# A minibinder against intracellular protease 1

A loop tryptophan was the most distinctive residue of this site on intracellular protease 1, a member of the PfpI family. The site also offered an exposed leucine and a helical stretch bearing threonine, valine and several charged residues.

Target sequence: MAGELNGRRVAILAADGVERVELEQPRRALDDAGARTDVVSITSGEIQARDHDLEDAGTFGVDRLVGAASVDDYDALLLPGGTVNPDKLRMEPAAVAFVRDFVQSGKPVASICHGPWNFVEADVARGRRLTSWPSVRTDLRNAGAEVVDEEVVTDGNITTSRSPEDLPAFCARIVQEFARTPQTAGVGGGS

Starting binder sequence: SEAAARAELRRLWRAFSYGPSDETGQALRDWLERYPDIPVAPDVLRIFENEYRRQLRLAAARR

All structures and outcomes here came from computation rather than measurement.

The 63-residue binder met the target mainly through helices 1 and 3. Each mutant was built from and compared with the parent sequence, meaning the best design up to that point. Residues belong to the binder unless marked as the target's.

## Helix 1 and the target's tryptophan

Tyr18 to Glu replaced a helix 1 ring that lay against target Trp133 and Pro134. The predicted affinity was an improvement over the parent sequence. Glutamate touched the same residues, while Arg10 lost its salt bridge to target Glu55, so the contacts did not explain the gain. Glu18 was carried forward.

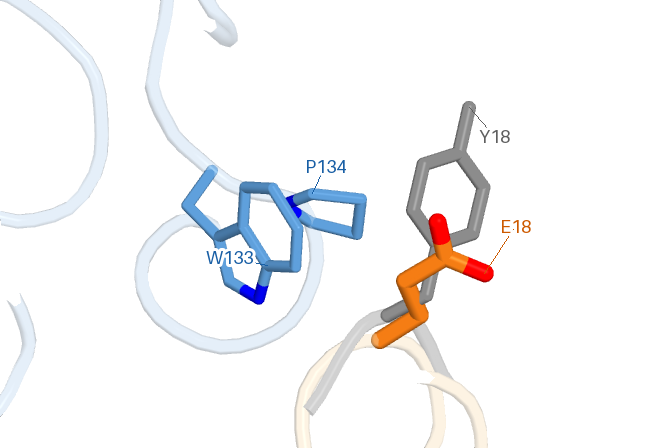
Tyr18 to Glu, with the old side chain in gray, the new one in orange, and target Trp133 and Pro134 in blue. In every panel, a dashed line is a polar contact in that particular model; the description keeps to bonds found in a majority of the models.

Ser17 to Asn altered a residue that rested against target Trp133, hydrogen-bonded to it, and made backbone hydrogen bonds with target Trp133 and Ser135. The thing to know about this substitution was that it weakened the modelled interaction. Asparagine kept the packing and backbone bond at target Trp133 but lost the other bonds, perhaps because its longer amide could not reproduce the hydroxyl's geometry.

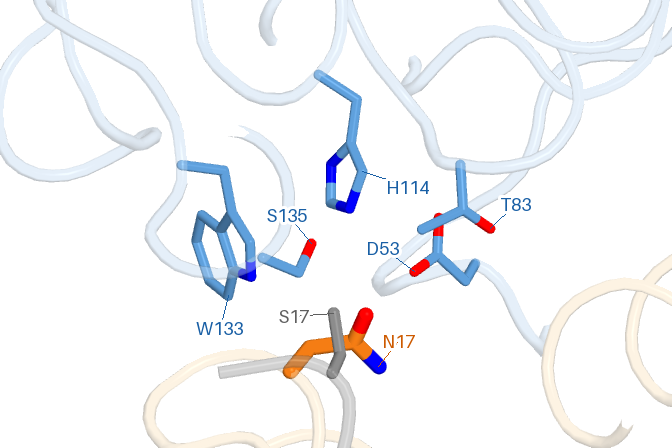
Ser17 to Asn among target Asp53, Thr83, His114, Trp133 and Ser135.

Arg14 to Lys exchanged a helix 1 residue that leaned on target Trp133 and formed a salt bridge with target Glu165. The mutant was predicted to be less potent at binding than the parent sequence. Lysine kept the charge but found no stable contact, suggesting that arginine's flat guanidinium group suited the tryptophan better than a small amine did.

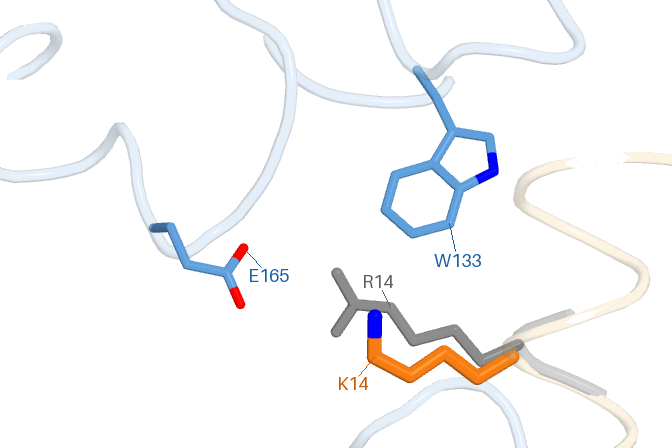
Arg14 to Lys near target Trp133 and Glu165.

## Around the target's leucine and loops

Arg10 to Val and Val44 to Arg came together. Arg10 in helix 1 had touched target His52, while Val44 in helix 3 had only grazed target Arg50, Asp53, Leu54 and Val84. Computed binding deteriorated sharply, and the binder could not be placed reliably on the target. A long cation at position 44 may have crowded the interface and repelled target Arg50, but neither substitution was tested alone.

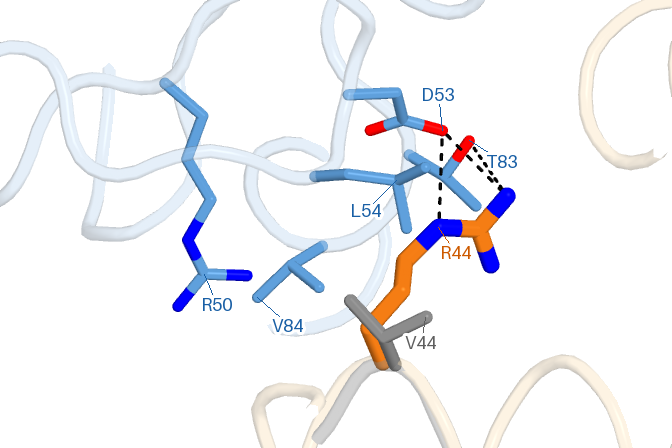
Val44 to Arg with target Arg50, Asp53, Leu54, Thr83 and Val84.

Arg14 to Tyr was paired with Ala41 to Pro. The arginine had engaged target Trp133 and Glu165, and the alanine, in the loop before helix 3, had brushed target Arg50. Together they made the binder bind better in the prediction. Tyr14 lay against target Trp133 without the salt bridge, Pro41 settled against target Arg50 and Leu54, and Val44 gained packing with that leucine. Proline may have stiffened the loop and added nonpolar contact, though the credit could not be divided. Both substitutions were carried forward.

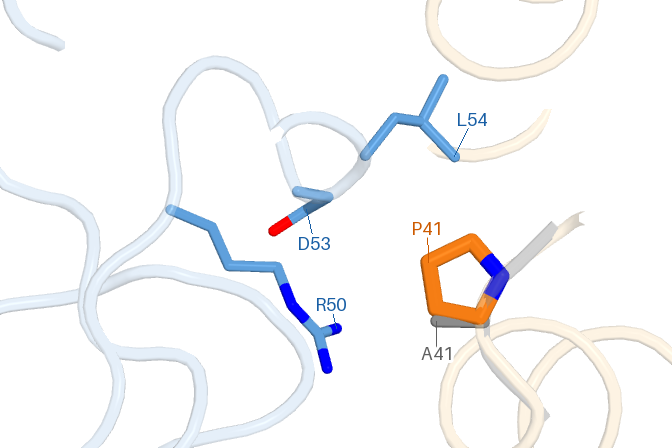
Ala41 to Pro beside target Arg50, Asp53 and Leu54.

Ser17 to Tyr put a large ring where serine had hydrogen-bonded with target Trp133 and Ser135. Predicted affinity showed a steep decline from the parent sequence. Tyrosine pressed against target Thr83 and Trp133 and still made backbone bonds, but serine's additional bond to the tryptophan was gone. The binder also shifted, separating Trp13 from target Thr83, Glu18 from target Pro134 and Pro41 from target Leu54. The ring probably needed more room than the site allowed.

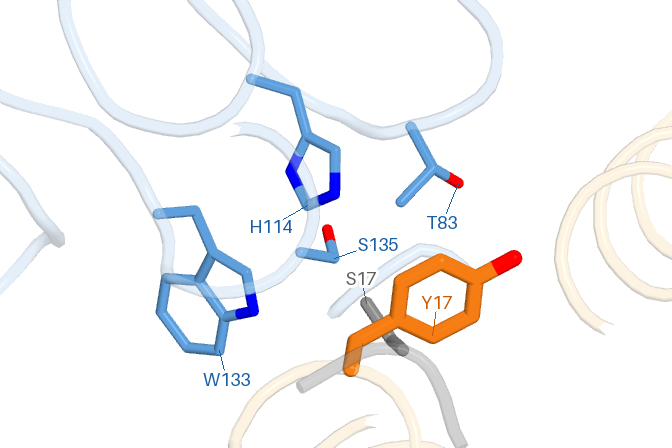
Ser17 to Tyr among target Thr83, His114, Trp133 and Ser135.

## Helix 3, its loop and the target's charged patch

Asn50 to Arg lengthened a helix 3 residue that had made no lasting contact with the target. The main point was that it strengthened the computed interaction. The binder's new Arg50 formed a salt bridge with target Asp87, which apparently outweighed the nearby positive charge of target Arg90. This substitution joined the parent sequence.

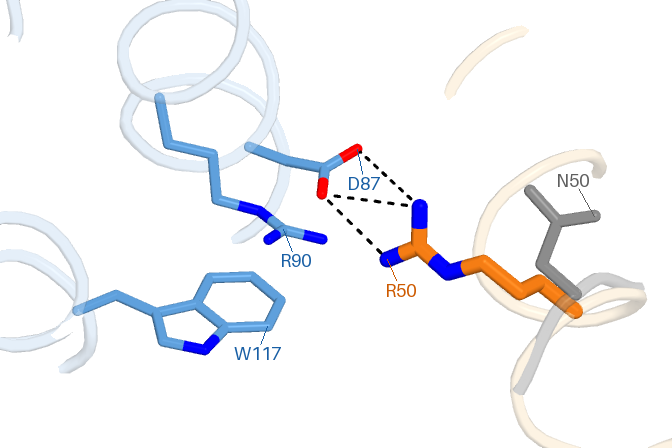
Asn50 to Arg near target Asp87, Arg90 and Trp117.

Arg50 to Phe then replaced the binder residue that had paired with target Asp87. This was expected to render the binder less potent at binding. Phenylalanine found no consistent partner, suggesting that the position rewarded charge and reach rather than bulk alone.

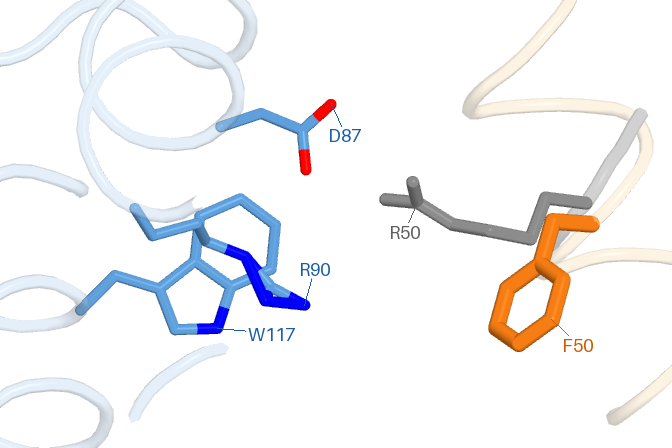
Binder Arg50 to Phe near target Asp87, Arg90 and Trp117.

Tyr14 to Trp was combined with Asp43 to His. Tyr14 had rested on target Trp133, while Asp43 in helix 3 had touched target Val84 and formed salt bridges with target Arg50 and Lys88. Modelled binding deteriorated versus the parent sequence. Trp14 contacted target His52 and Trp133, while Arg10 lost its hold on target His52 and Val44 left target Asp53. His43 kept its packing and hydrogen-bonded to target Asp87, but made no salt bridges. Losing the negative charge was a plausible cause, although Trp14 may have contributed.

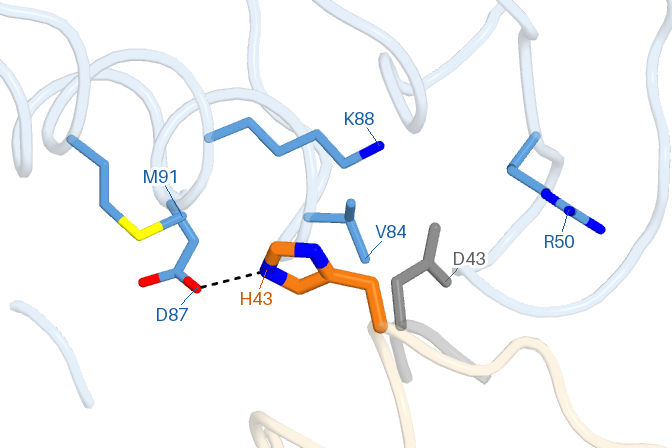
Asp43 to His among target Arg50, Val84, Asp87, Lys88 and Met91.

Pro41 to Leu changed the loop residue that sat against target Arg50 and Leu54. The binder was predicted to bind worse as a result. Leucine reached only target Arg50, Arg10 moved from target His52 to Leu54, and Val44 lost contact with target Asp53. Proline's compact, rigid ring probably seated this loop better.

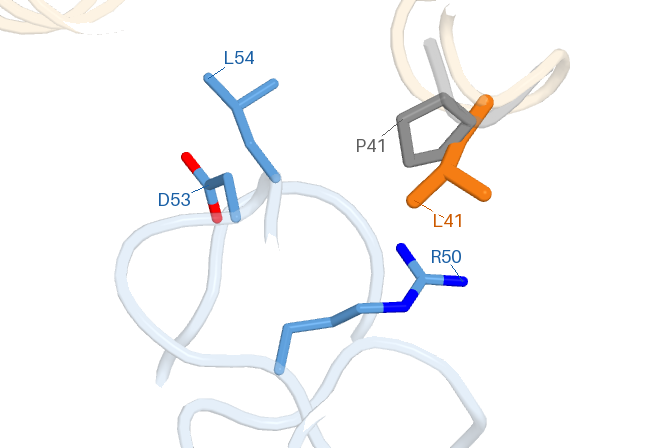
Pro41 to Leu beside target Arg50, Asp53 and Leu54.

Arg10 to Asp and Arg46 to Glu reversed a charge on each of helices 1 and 3. Arg10 had touched and hydrogen-bonded to target His52, and Arg46 had just skimmed target Asp87. Predicted affinity showed essentially no departure from the parent sequence. Asp10 sat near the similarly charged target Glu55, and Glu46 had no regular partner. Both arginines therefore seemed dispensable, hinting that position 44 lay behind the earlier result for Arg10 to Val with Val44 to Arg. The parent sequence was retained.

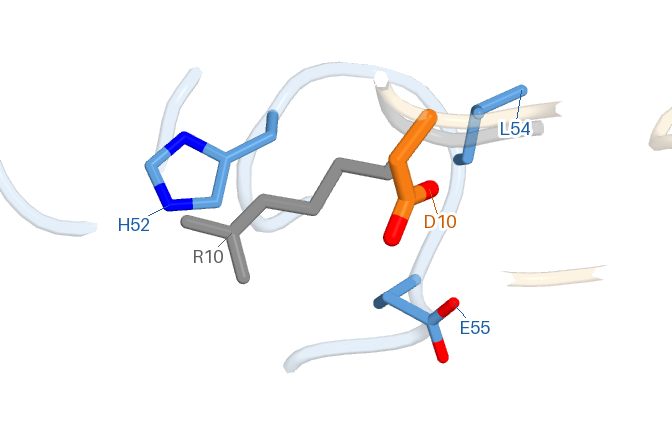
Arg10 to Asp near target His52, Leu54 and Glu55.

Ile47 to Asn placed a polar amide where helix 3 had nestled against target Thr83, Val84 and Asp87. The thing to note was that it greatly weakened the predicted interaction. Asparagine hydrogen-bonded to target Asp87 but gave up the packing, and Val44 lost touch with target Asp53. The new bond apparently could not repay the loss of buried nonpolar surface.

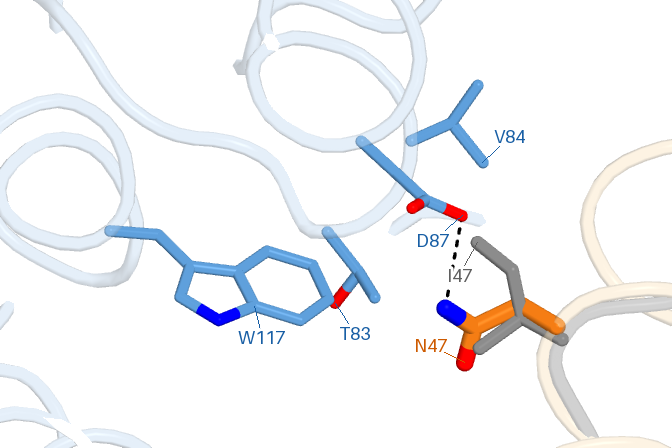
Ile47 to Asn among target Thr83, Val84, Asp87 and Trp117.

## The helix 1 face and the interface rim

Ser17 to Ala removed the hydroxyl from the residue bonded to target Trp133 and Ser135. The calculation rated this mutant far less potent at binding than the parent sequence. The backbone bonds survived, but the additional hydrogen bond to target Trp133 did not. Since alanine added no bulk, the hydroxyl itself appeared to matter.

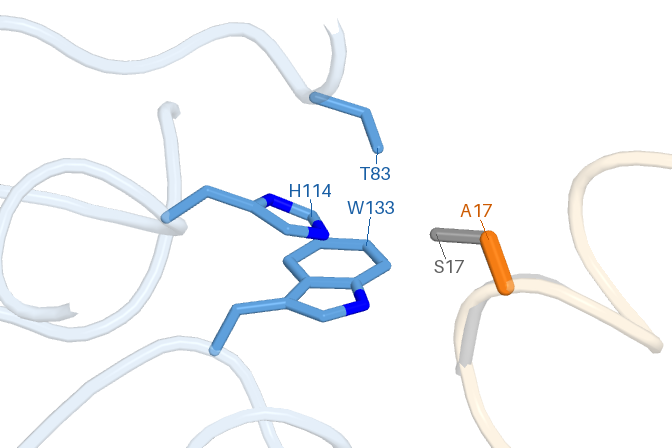
Ser17 to Ala near target Thr83, His114 and Trp133.

Ser17 to Met swapped the same hydrogen-bonding serine for a long, flexible, nonpolar residue. Computed binding deteriorated severely. Methionine lay against target His114 and Trp133 and preserved backbone bonding, yet the extra packing did not seem to compensate for the hydroxyl. Every replacement tried here had lost serine's additional bond to the tryptophan, making that the likeliest common cause.

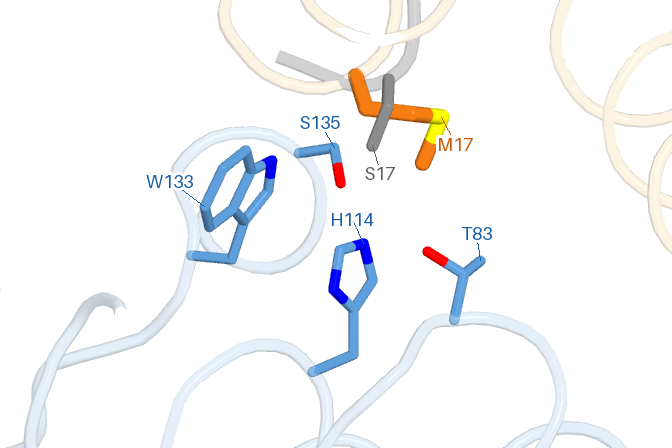
Ser17 to Met among target Thr83, His114, Trp133 and Ser135.

Leu12 to Ala accompanied Tyr14 to Arg in helix 1. Leu12 had made no persistent target contact, and Tyr14 had lain against target Trp133. The pair made the binder bind about the same in the model. Ala12 also stayed clear of the target, and Arg14 met target Trp133 without regaining its earlier salt bridge. Either flat side chain seemed acceptable at position 14, with the caveat that position 12 had changed too. Neither substitution was kept.

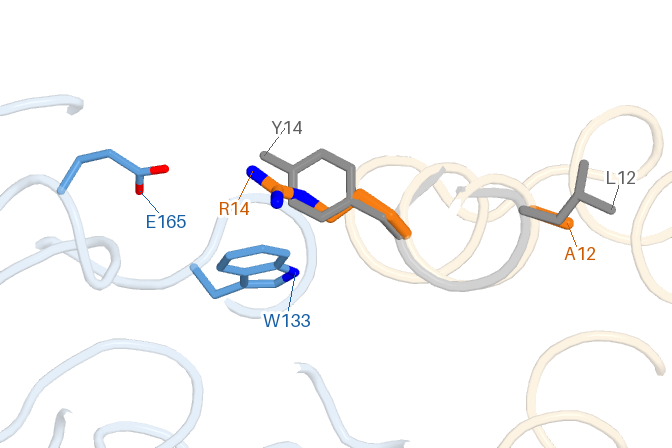
Tyr14 to Arg and Leu12 to Ala, with target Trp133 and Glu165.

Glu51 to Gln neutralized a helix 3 residue with no stable target partner. Expected affinity showed no real departure from the parent sequence. Glutamine made only glancing contact with target Trp117, and Arg10 lost its hydrogen bond to target His52. Position 51 was probably too peripheral for this change to matter, and Glu51 stayed.

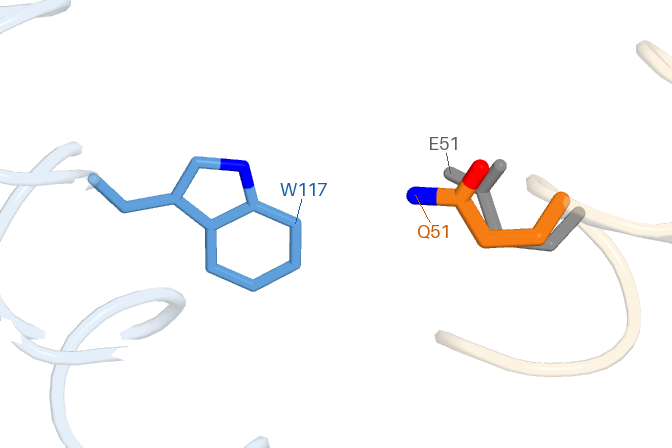
Glu51 to Gln beside target Trp117.

## The whole interface

The best design carried Tyr18 to Glu, Arg14 to Tyr, Ala41 to Pro and Asn50 to Arg. Its predicted binding was far better than that of the start, and its interface was modelled with confidence.

Final binder sequence: SEAAARAELRRLWYAFSEGPSDETGQALRDWLERYPDIPVPPDVLRIFEREYRRQLRLAAARR

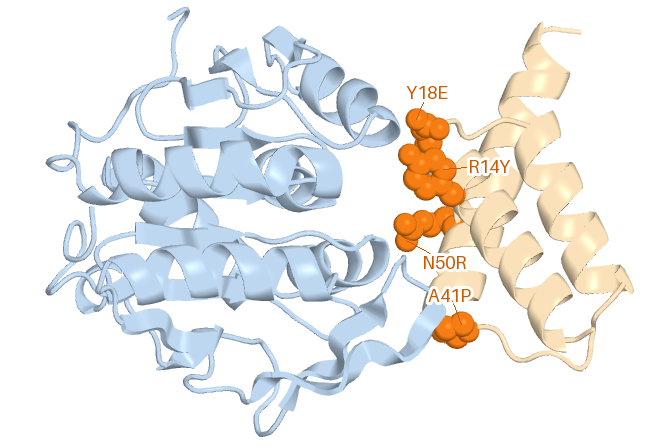
The final complex, with the target in pale blue, the binder in pale orange and the side chains that differ from the start as orange spheres.

On helix 1, the predictions favored a small hydroxyl at position 17, where serine bonded to target Trp133, and a flat side chain such as tyrosine or arginine at position 14. They preferred glutamate to tyrosine at position 18. Leu9 and Trp13 covered target Leu54, with Trp13 also bonding to target Asp53, although neither was varied.

Along the loop and helix 3, they favored proline at position 41, nonpolar isoleucine at 47 against target Thr83 and Val84, and arginine at 50 reaching target Asp87. Paired substitutions gave less certain support to an acid at 43, between target Arg50 and Lys88, and a compact residue at 44. Positions 10, 12, 46 and 51 appeared more tolerant. The predictions argued against lysine at 14, leucine at 41 and phenylalanine at 50, and most strongly against replacing Ser17 or trading the packing of Ile47 for a polar contact.